A phenylalanine near the target's N terminus stood out at this site, with side chains from two helices of the starting binder gathered around its ring. The target was the ATP-binding subunit of an ATP-dependent Clp protease from a Chloroflexota bacterium, possibly just one domain of it, and the binder was a 64-residue minibinder.

Target sequence: MNAFERLSGEAKRVLGRARDEADRARAGYIGTEHLLIGLLRVEGGIAARALAELGVDLEGVRASVEAAARRPAQPGVPLEQTPTTRTRRVLELAFDEAARGGATTVTTGSVLAGLVLEEDGLASHLLRDRGVTVAAVREVVTGLAELGVTEGRDGGGPAG

Starting binder: MTREEQLEEIRRYLRKRFDPNVAERKKRGGLSNDEVVSRVIKEYGLSDRAIIYLIVYVYLFVRV

Predicted complex (target, then binder):
């Protein structure tokens, strides 16, 4: 099973929602903040459930992202530090996180852990400011899995 | 072929596929992001890391 087949249907929808959010904001890039909003917008996903349990809501995050977007543009950021590069690193960390826990499927919970583990992007800062640690994410995600909350591979589509 | 050369060939393929003036207009059949990624994986023997790069490029690259 290749890496793309291991992404849950919910995780794939998060990627689409993150792109939609960046397009609506006319950002010209897709940052970790757009990925975080994407996680919150897939309400049936493990990440949305975990974030709700941790007290993180979509409206609050959008307000913080909008406030950050009003700051003056930063000059000449190297490619490795661009929001797109950081967003790729989040996905790499999400795959590593799933492997660390012995999971076959990379879920929205794995992506949420990746956002916290990345550390440098806006999403990591917003989560840290709200008291969200990787330990807290892991605990809540594990608890949801023990309660039978799962994400299907490609079978998590509209029929479900 | 080295990993870097393979990734660059994939970037060229994707740019042609999404270029509205040439490849995209002639080959656009309403392919979803899932279909684009799946076709590239079938055509290239990609490592999981290369697949992650492909996913980011296809799903998350903002087109202006």

Every structure and effect on binding below was a computed estimate, presumably reasonable but never measured. Each design was built on, and compared with, the best one so far, called the working design. Substitutions always refer to the binder, and target residues are marked as such.

## Design 1

D34N/S38V/I41V/R63S altered helix 3, where D34 and I41 lay against that phenylalanine, target F4, and S38 grazed it. R63 had rested beside the like-charged target R19. The binder was expected to bind about as tightly, so the starting design stayed. N34 and V38 met target F4, V41 lost it, and S63 only brushed the target, so small gains and losses may have cancelled.

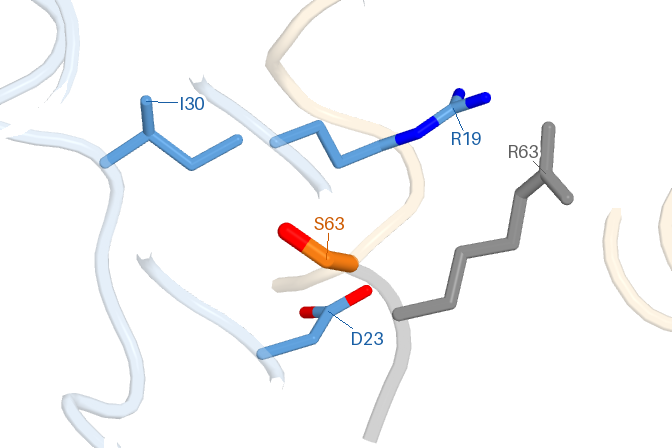
R63S near target R19, D23 and I30, with the old side chain gray, the new one orange and target residues blue. In every panel, a dashed line is a polar contact in that particular model; a bond that most other predictions lack is treated as absent in the text.

## Design 2

L60R replaced a helix 4 leucine lying against target L15 and I30. It likely disfavored complex formation. The variant could not be placed reliably, but a charged group probably suited this hydrophobic patch poorly.

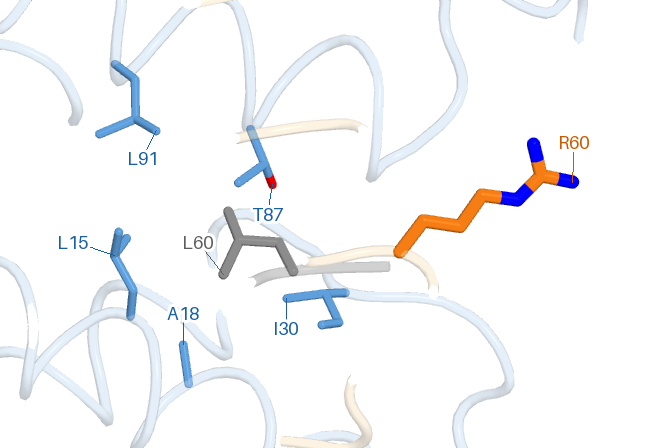
L60R laid onto the earlier pose, near target L15, A18 and I30.

## Design 3

In D34E/I52Q/V58D, D34 had touched target F4, I52 had met target E92 and F95, and V58 had skimmed target R19. The modelled binder held the target far less firmly. Its position was uncertain, though making hydrophobic helix 4 residues polar may have harmed both interface and fold.

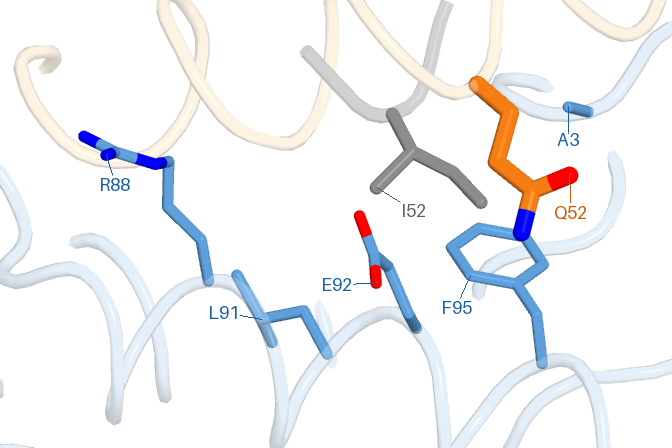
I52Q among target R88, L91, E92 and F95.

## Design 4

D48L/V58Q/F61Y removed an aspartate that hydrogen-bonded to the backbone of target A3 and paired with target R6. V58 and F61 had only grazed target R19. The change seemed to hurt predicted binding badly. No dependable structure emerged. Leucine cannot make the aspartate's polar bonds, but its share of the loss was not isolated.

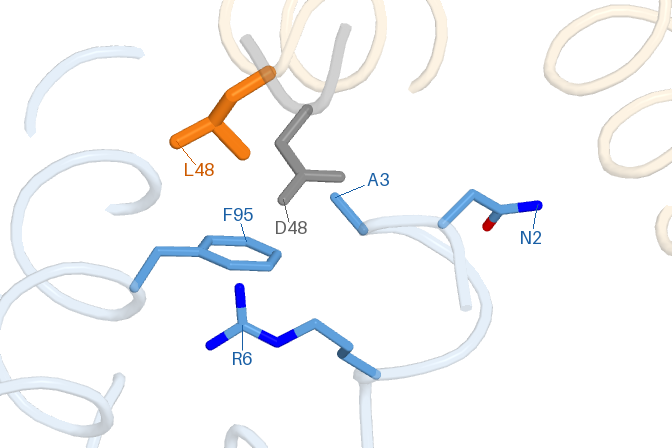
D48L beside target N2, A3, R6 and F95.

## Design 5

M1P/T2S/R3K/G29A changed residues with no lasting target contact. Afterwards the binder was predicted to hold on far more tightly, and this became the working design. P1 lay against target Q81 and T82, K3 brushed target D23 and G28, and the unchanged Q6 hydrogen-bonded to target T84. The binder's N-terminal end apparently provided an extra foothold, though no single substitution could be credited.

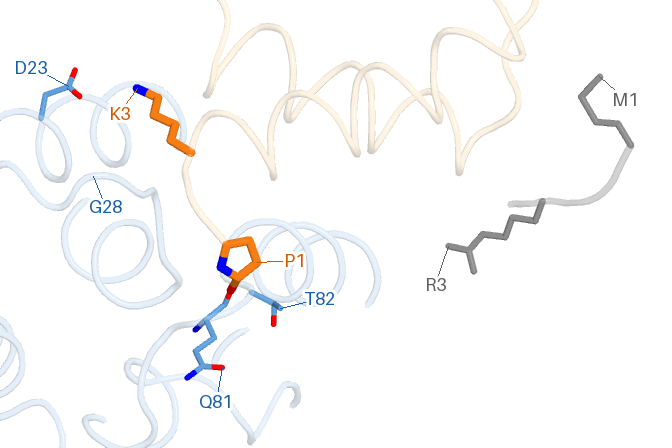
M1P and R3K near target D23, G28, Q81 and T82, with the old binder laid onto the new pose.

## Design 6

K27L/D48N/I51F/V62L replaced D48, bonded to target A3, and I51, nestled against target N2, A3 and F4. K27 had sat near target R19, to which the V62 backbone hydrogen-bonded. The binder was expected to bind much less tightly. With no trustworthy placement, crowding by the larger F51 was only a guess.

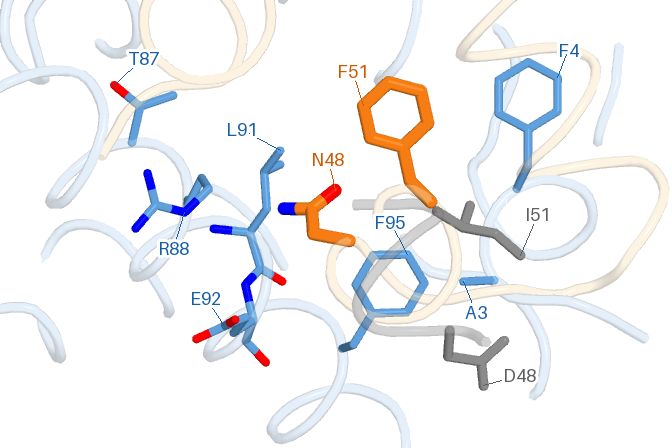
I51F and D48N laid onto the earlier pose, near target A3, F4 and F95.

## Design 7

V37P replaced a helix 3 valine touching target F4. It likely disfavored complex formation strongly. The complex was not modelled with confidence, but proline lacks the amide hydrogen a helix needs and probably distorted this one.

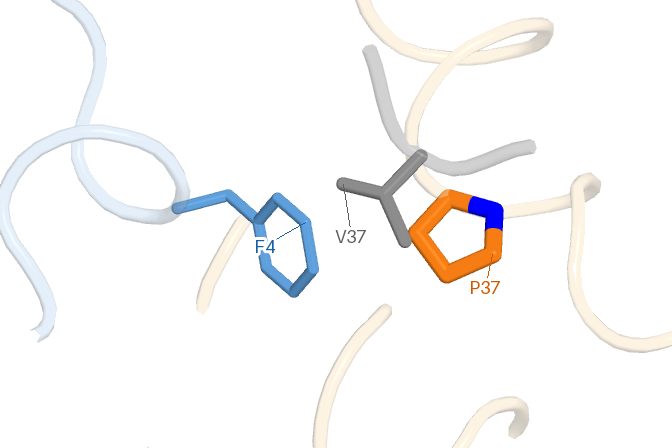
V37P next to target F4.

## Design 8

In D34E/I41L/Y53E/F61Y, D34 and I41 had touched target F4, Y53 had hydrogen-bonded to target R88, and F61 had met target T84. In the prediction, the binder held the target much less firmly. Most contacts survived, and E53 formed a salt bridge with target R88, although L41 lost target N2. The contacts did not explain so large a drop.

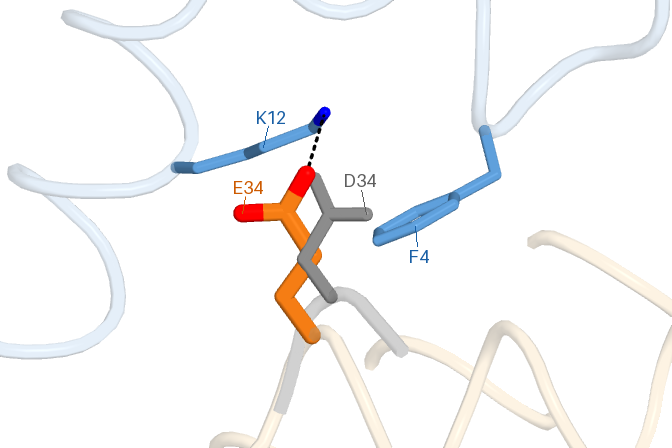
D34E with target F4 and K12.

## Design 9

Y59M removed a ring lying against target F4, K12 and L15. The change seemed to hurt greatly in the computed complex. M59 touched target L15 and I30 but lost target F4 and K12, along with a backbone hydrogen bond to target R19. A flexible chain probably could not fill the space as the broad ring had.

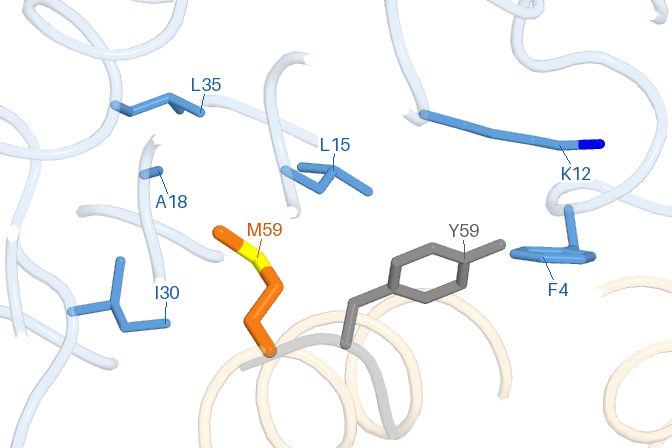
Y59M among target F4, K12, L15 and I30.

## Design 10

N21S/R39E/V56I changed two residues without steady contacts, plus V56, which just reached target T84, R88 and L91. The binder was predicted to hold on more tightly than the working design, and replaced it. I56 settled against target T87, R88 and L91, while Q6 gained a hydrogen bond to the backbone of target I30. The added methyl group plausibly filled a gap, though the other substitutions may have contributed.

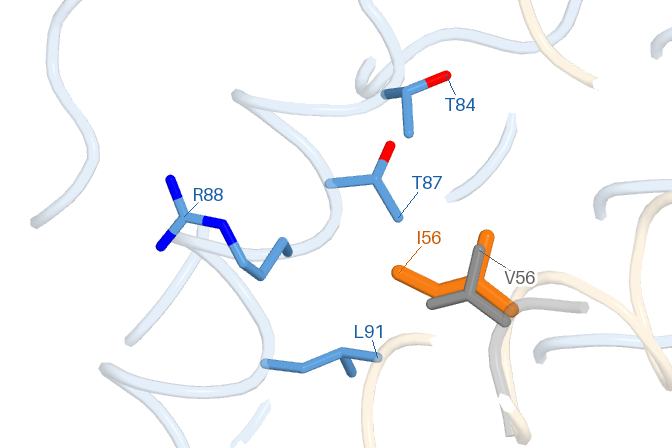
V56I facing target T84, T87, R88 and L91.

## Design 11

D34H/Y53F/Y59F/R63F replaced D34 and R63, salt-bridged to target K12 and D23 respectively, Y53, hydrogen-bonded to target R88, and Y59, against target F4, K12 and L15. The binder was expected to bind far less tightly. All the new rings touched the target, and H34 hydrogen-bonded to target K12, but the salt bridges and the Y53 hydrogen bond were gone. Those polar losses may have added up.

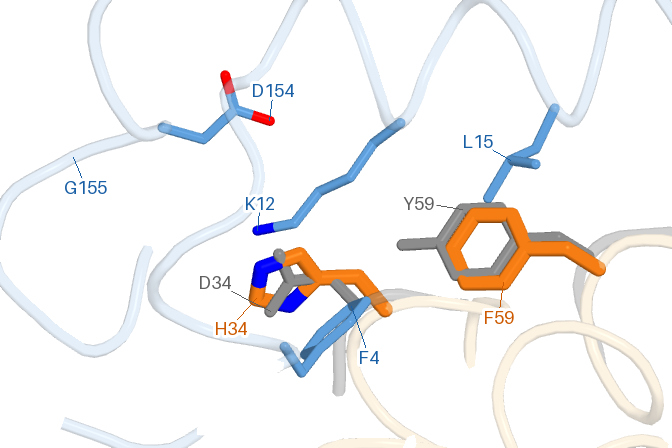
Y59F and D34H near target F4, K12 and L15.

## Design 12

I51V shortened the side chain against target N2, A3 and F4. It likely disfavored complex formation. V51 kept target A3 and F4 but no longer reached target N2, suggesting that this spot needed isoleucine's full length.

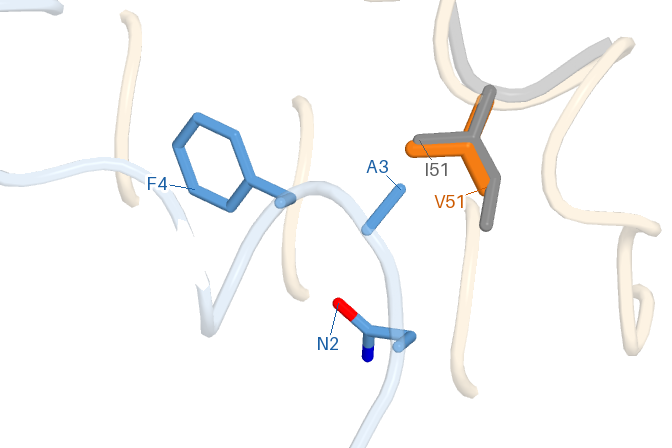
I51V beside target N2, A3 and F4.

## Design 13

K3E/Q6E/I51A/Y59F altered K3, paired with target D23, and Q6, hydrogen-bonded to target I30 and T84, along with I51 and Y59 on target F4. The modelled binder held the target less firmly. E3 lost the salt bridge, E6 shifted its bonds to target T82 and T85, and A51 scarcely reached target A3. Either the charge reversal or the lost packing could have been responsible.

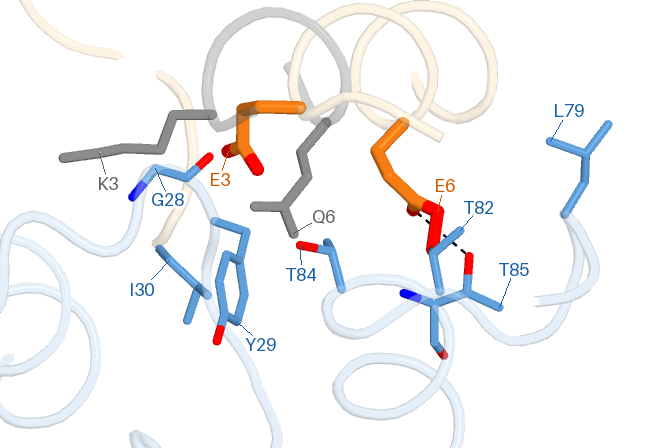
Q6E and K3E near target G28, I30, T82 and T85.

## Design 14

S47D changed a loop residue with no persistent target contact. It seemed to help predicted binding and was carried into the working design. D47 also stayed clear of the target, while E9 gained a hydrogen bond to target T84 and Y53 lost its own to target R88. The contacts offered no clear explanation, but aspartate may have stabilized the start of helix 4, where negative charge is generally favorable.

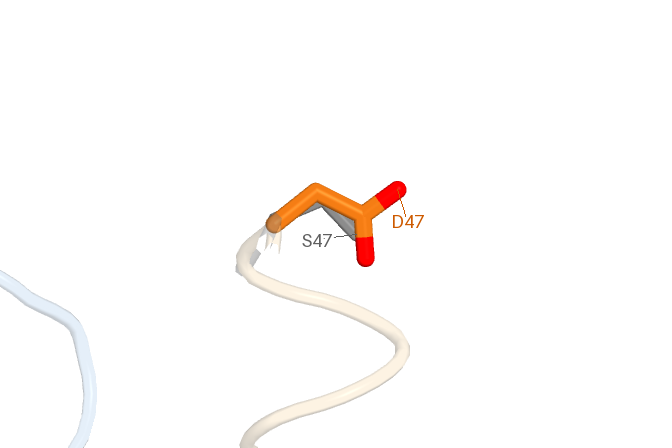
S47D, with no target residue near enough to draw.

## Design 15

Y53Q removed a ring resting on target R88. Afterwards the binder was predicted to hold on more loosely than the working design. Q53 still touched that arginine, but binder R49 no longer lay against it. A flat ring probably offered the arginine a better surface.

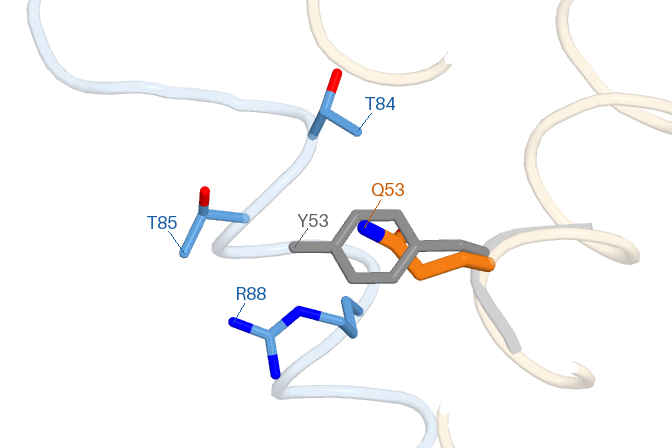
Y53Q with target T84, T85 and R88.

## Design 16

In E9D/I41L/I52T, E9 had hydrogen-bonded to target T82 and T84, I41 had touched target N2 and F4, and I52 had spanned target R88, L91, E92 and F95. Much weaker binding was expected. D9 fell out of contact, L41 lost target N2, and T52 lost target R88 and L91. Reduced reach in several places was the likely cause.

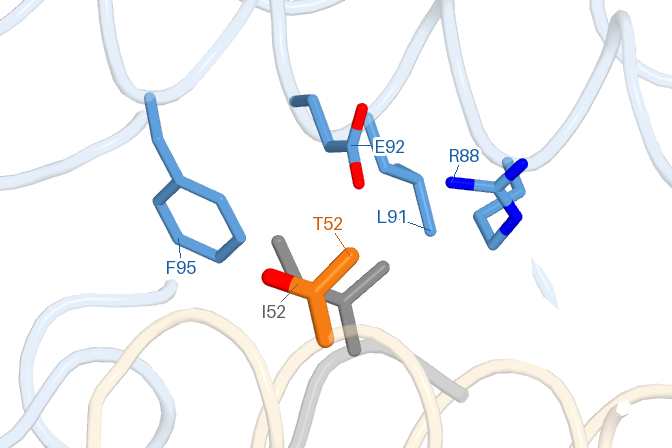
I52T facing target R88, L91, E92 and F95.

## Design 17

D34Q/S38F/L60Y replaced D34, paired with target K12, S38, at the edge of target F4, and L60, on target L15 and I30. It likely disfavored complex formation by a wide margin. F38 and Y60 reached additional target residues, but Q34 made no salt bridge and K3 lost its bonds to target D23 and G28. The bulkier rings may have nudged the binder out of position.

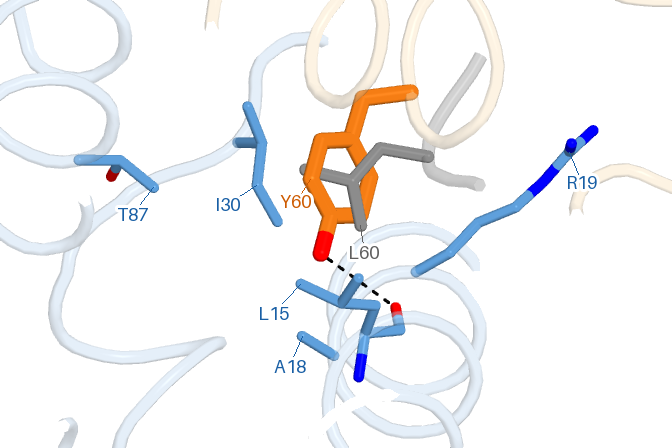
L60Y among target L15, A18, R19 and I30.

## Design 18

In P1S/K3E/Q6E/I51V, P1 had touched target P83, K3 had paired with target D23, Q6 had bonded to target I30 and T84, and I51 had covered target N2 through F4. As modelled, the binder held the target less firmly. E6 gained a salt bridge to target R88, but S1 and E3 largely disengaged. I51V, unfavorable alone, may have accounted for part of the loss.

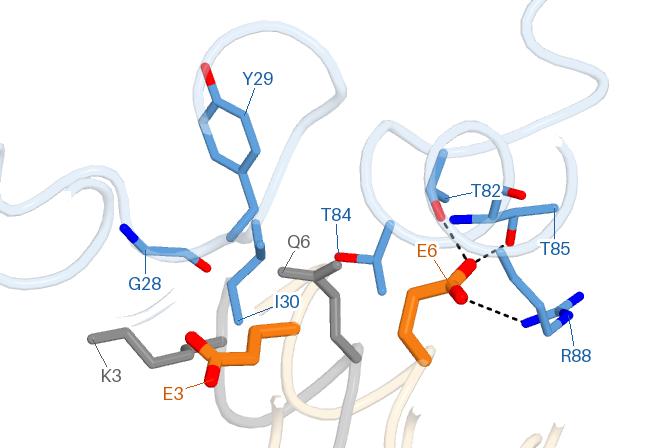
Q6E and K3E near target G28, Y29, T85 and R88.

## Design 19

In I10M/D34A/I51V/F61L, I10 had touched target T84, D34 and I51 had flanked target F4, and F61 had met target I30. The change seemed to hurt predicted binding. M10 and L61 kept those partners, while A34 lost the salt bridge to target K12 and V51 again lost target N2, either of which could have mattered.

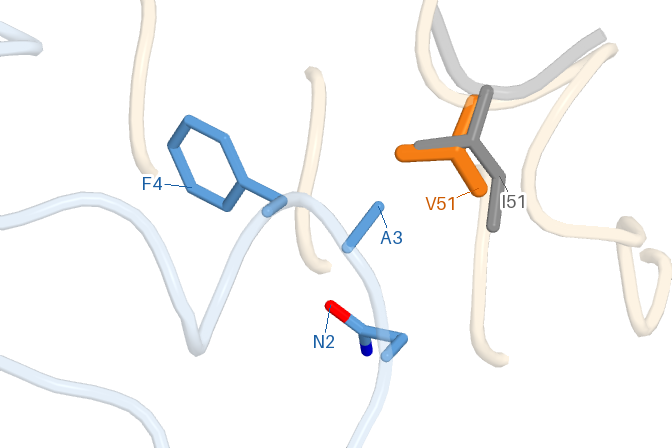
I51V against target N2, A3 and F4.

## What the predictions favored

The best overall was design 14, which carried M1P/T2S/R3K/N21S/G29A/R39E/S47D/V56I. It had a confidently modelled interface and was predicted to bind far better than the start.

Final binder: PSKEEQLEEIRRYLRKRFDPSVAERKKRAGLSNDEVVSEVIKEYGLDDRAIIYLIIYVYLFVRV

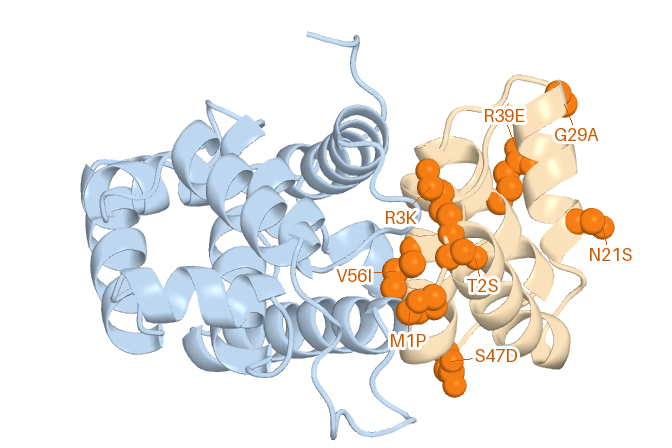
The final complex, with the target pale blue, the binder pale orange and side chains that differ from the start as orange spheres.

The predictions favored a close hydrophobic fit around target F4, supplied by binder V37, I41, I51, I55 and Y59. Single substitutions supported isoleucine over valine at 51 and tyrosine over methionine at 59. Elsewhere on helix 4, they favored leucine at 60 against target L15 and I30, and tyrosine at 53 against target R88. Isoleucines at 52 and 56 suited the surface around target L91, although that evidence came from combined substitutions.

The better designs also engaged the target through the binder's N-terminal end, with P1 on target P83, a positive K3 by target D23, and Q6 and E9 hydrogen-bonding around target T84. They kept D34 paired with target K12, R49 with target E92, and D48 bonded to the backbone of target A3. Aspartate at 47 was favored without touching the target.

The predictions argued against proline within helix 3, arginine in the hydrophobic patch and trimming well-fitted side chains. Less certainly, they disfavored larger rings at binder positions 51 and 60 and a negative charge at 3. A new contact was not enough when established ones were lost along with it.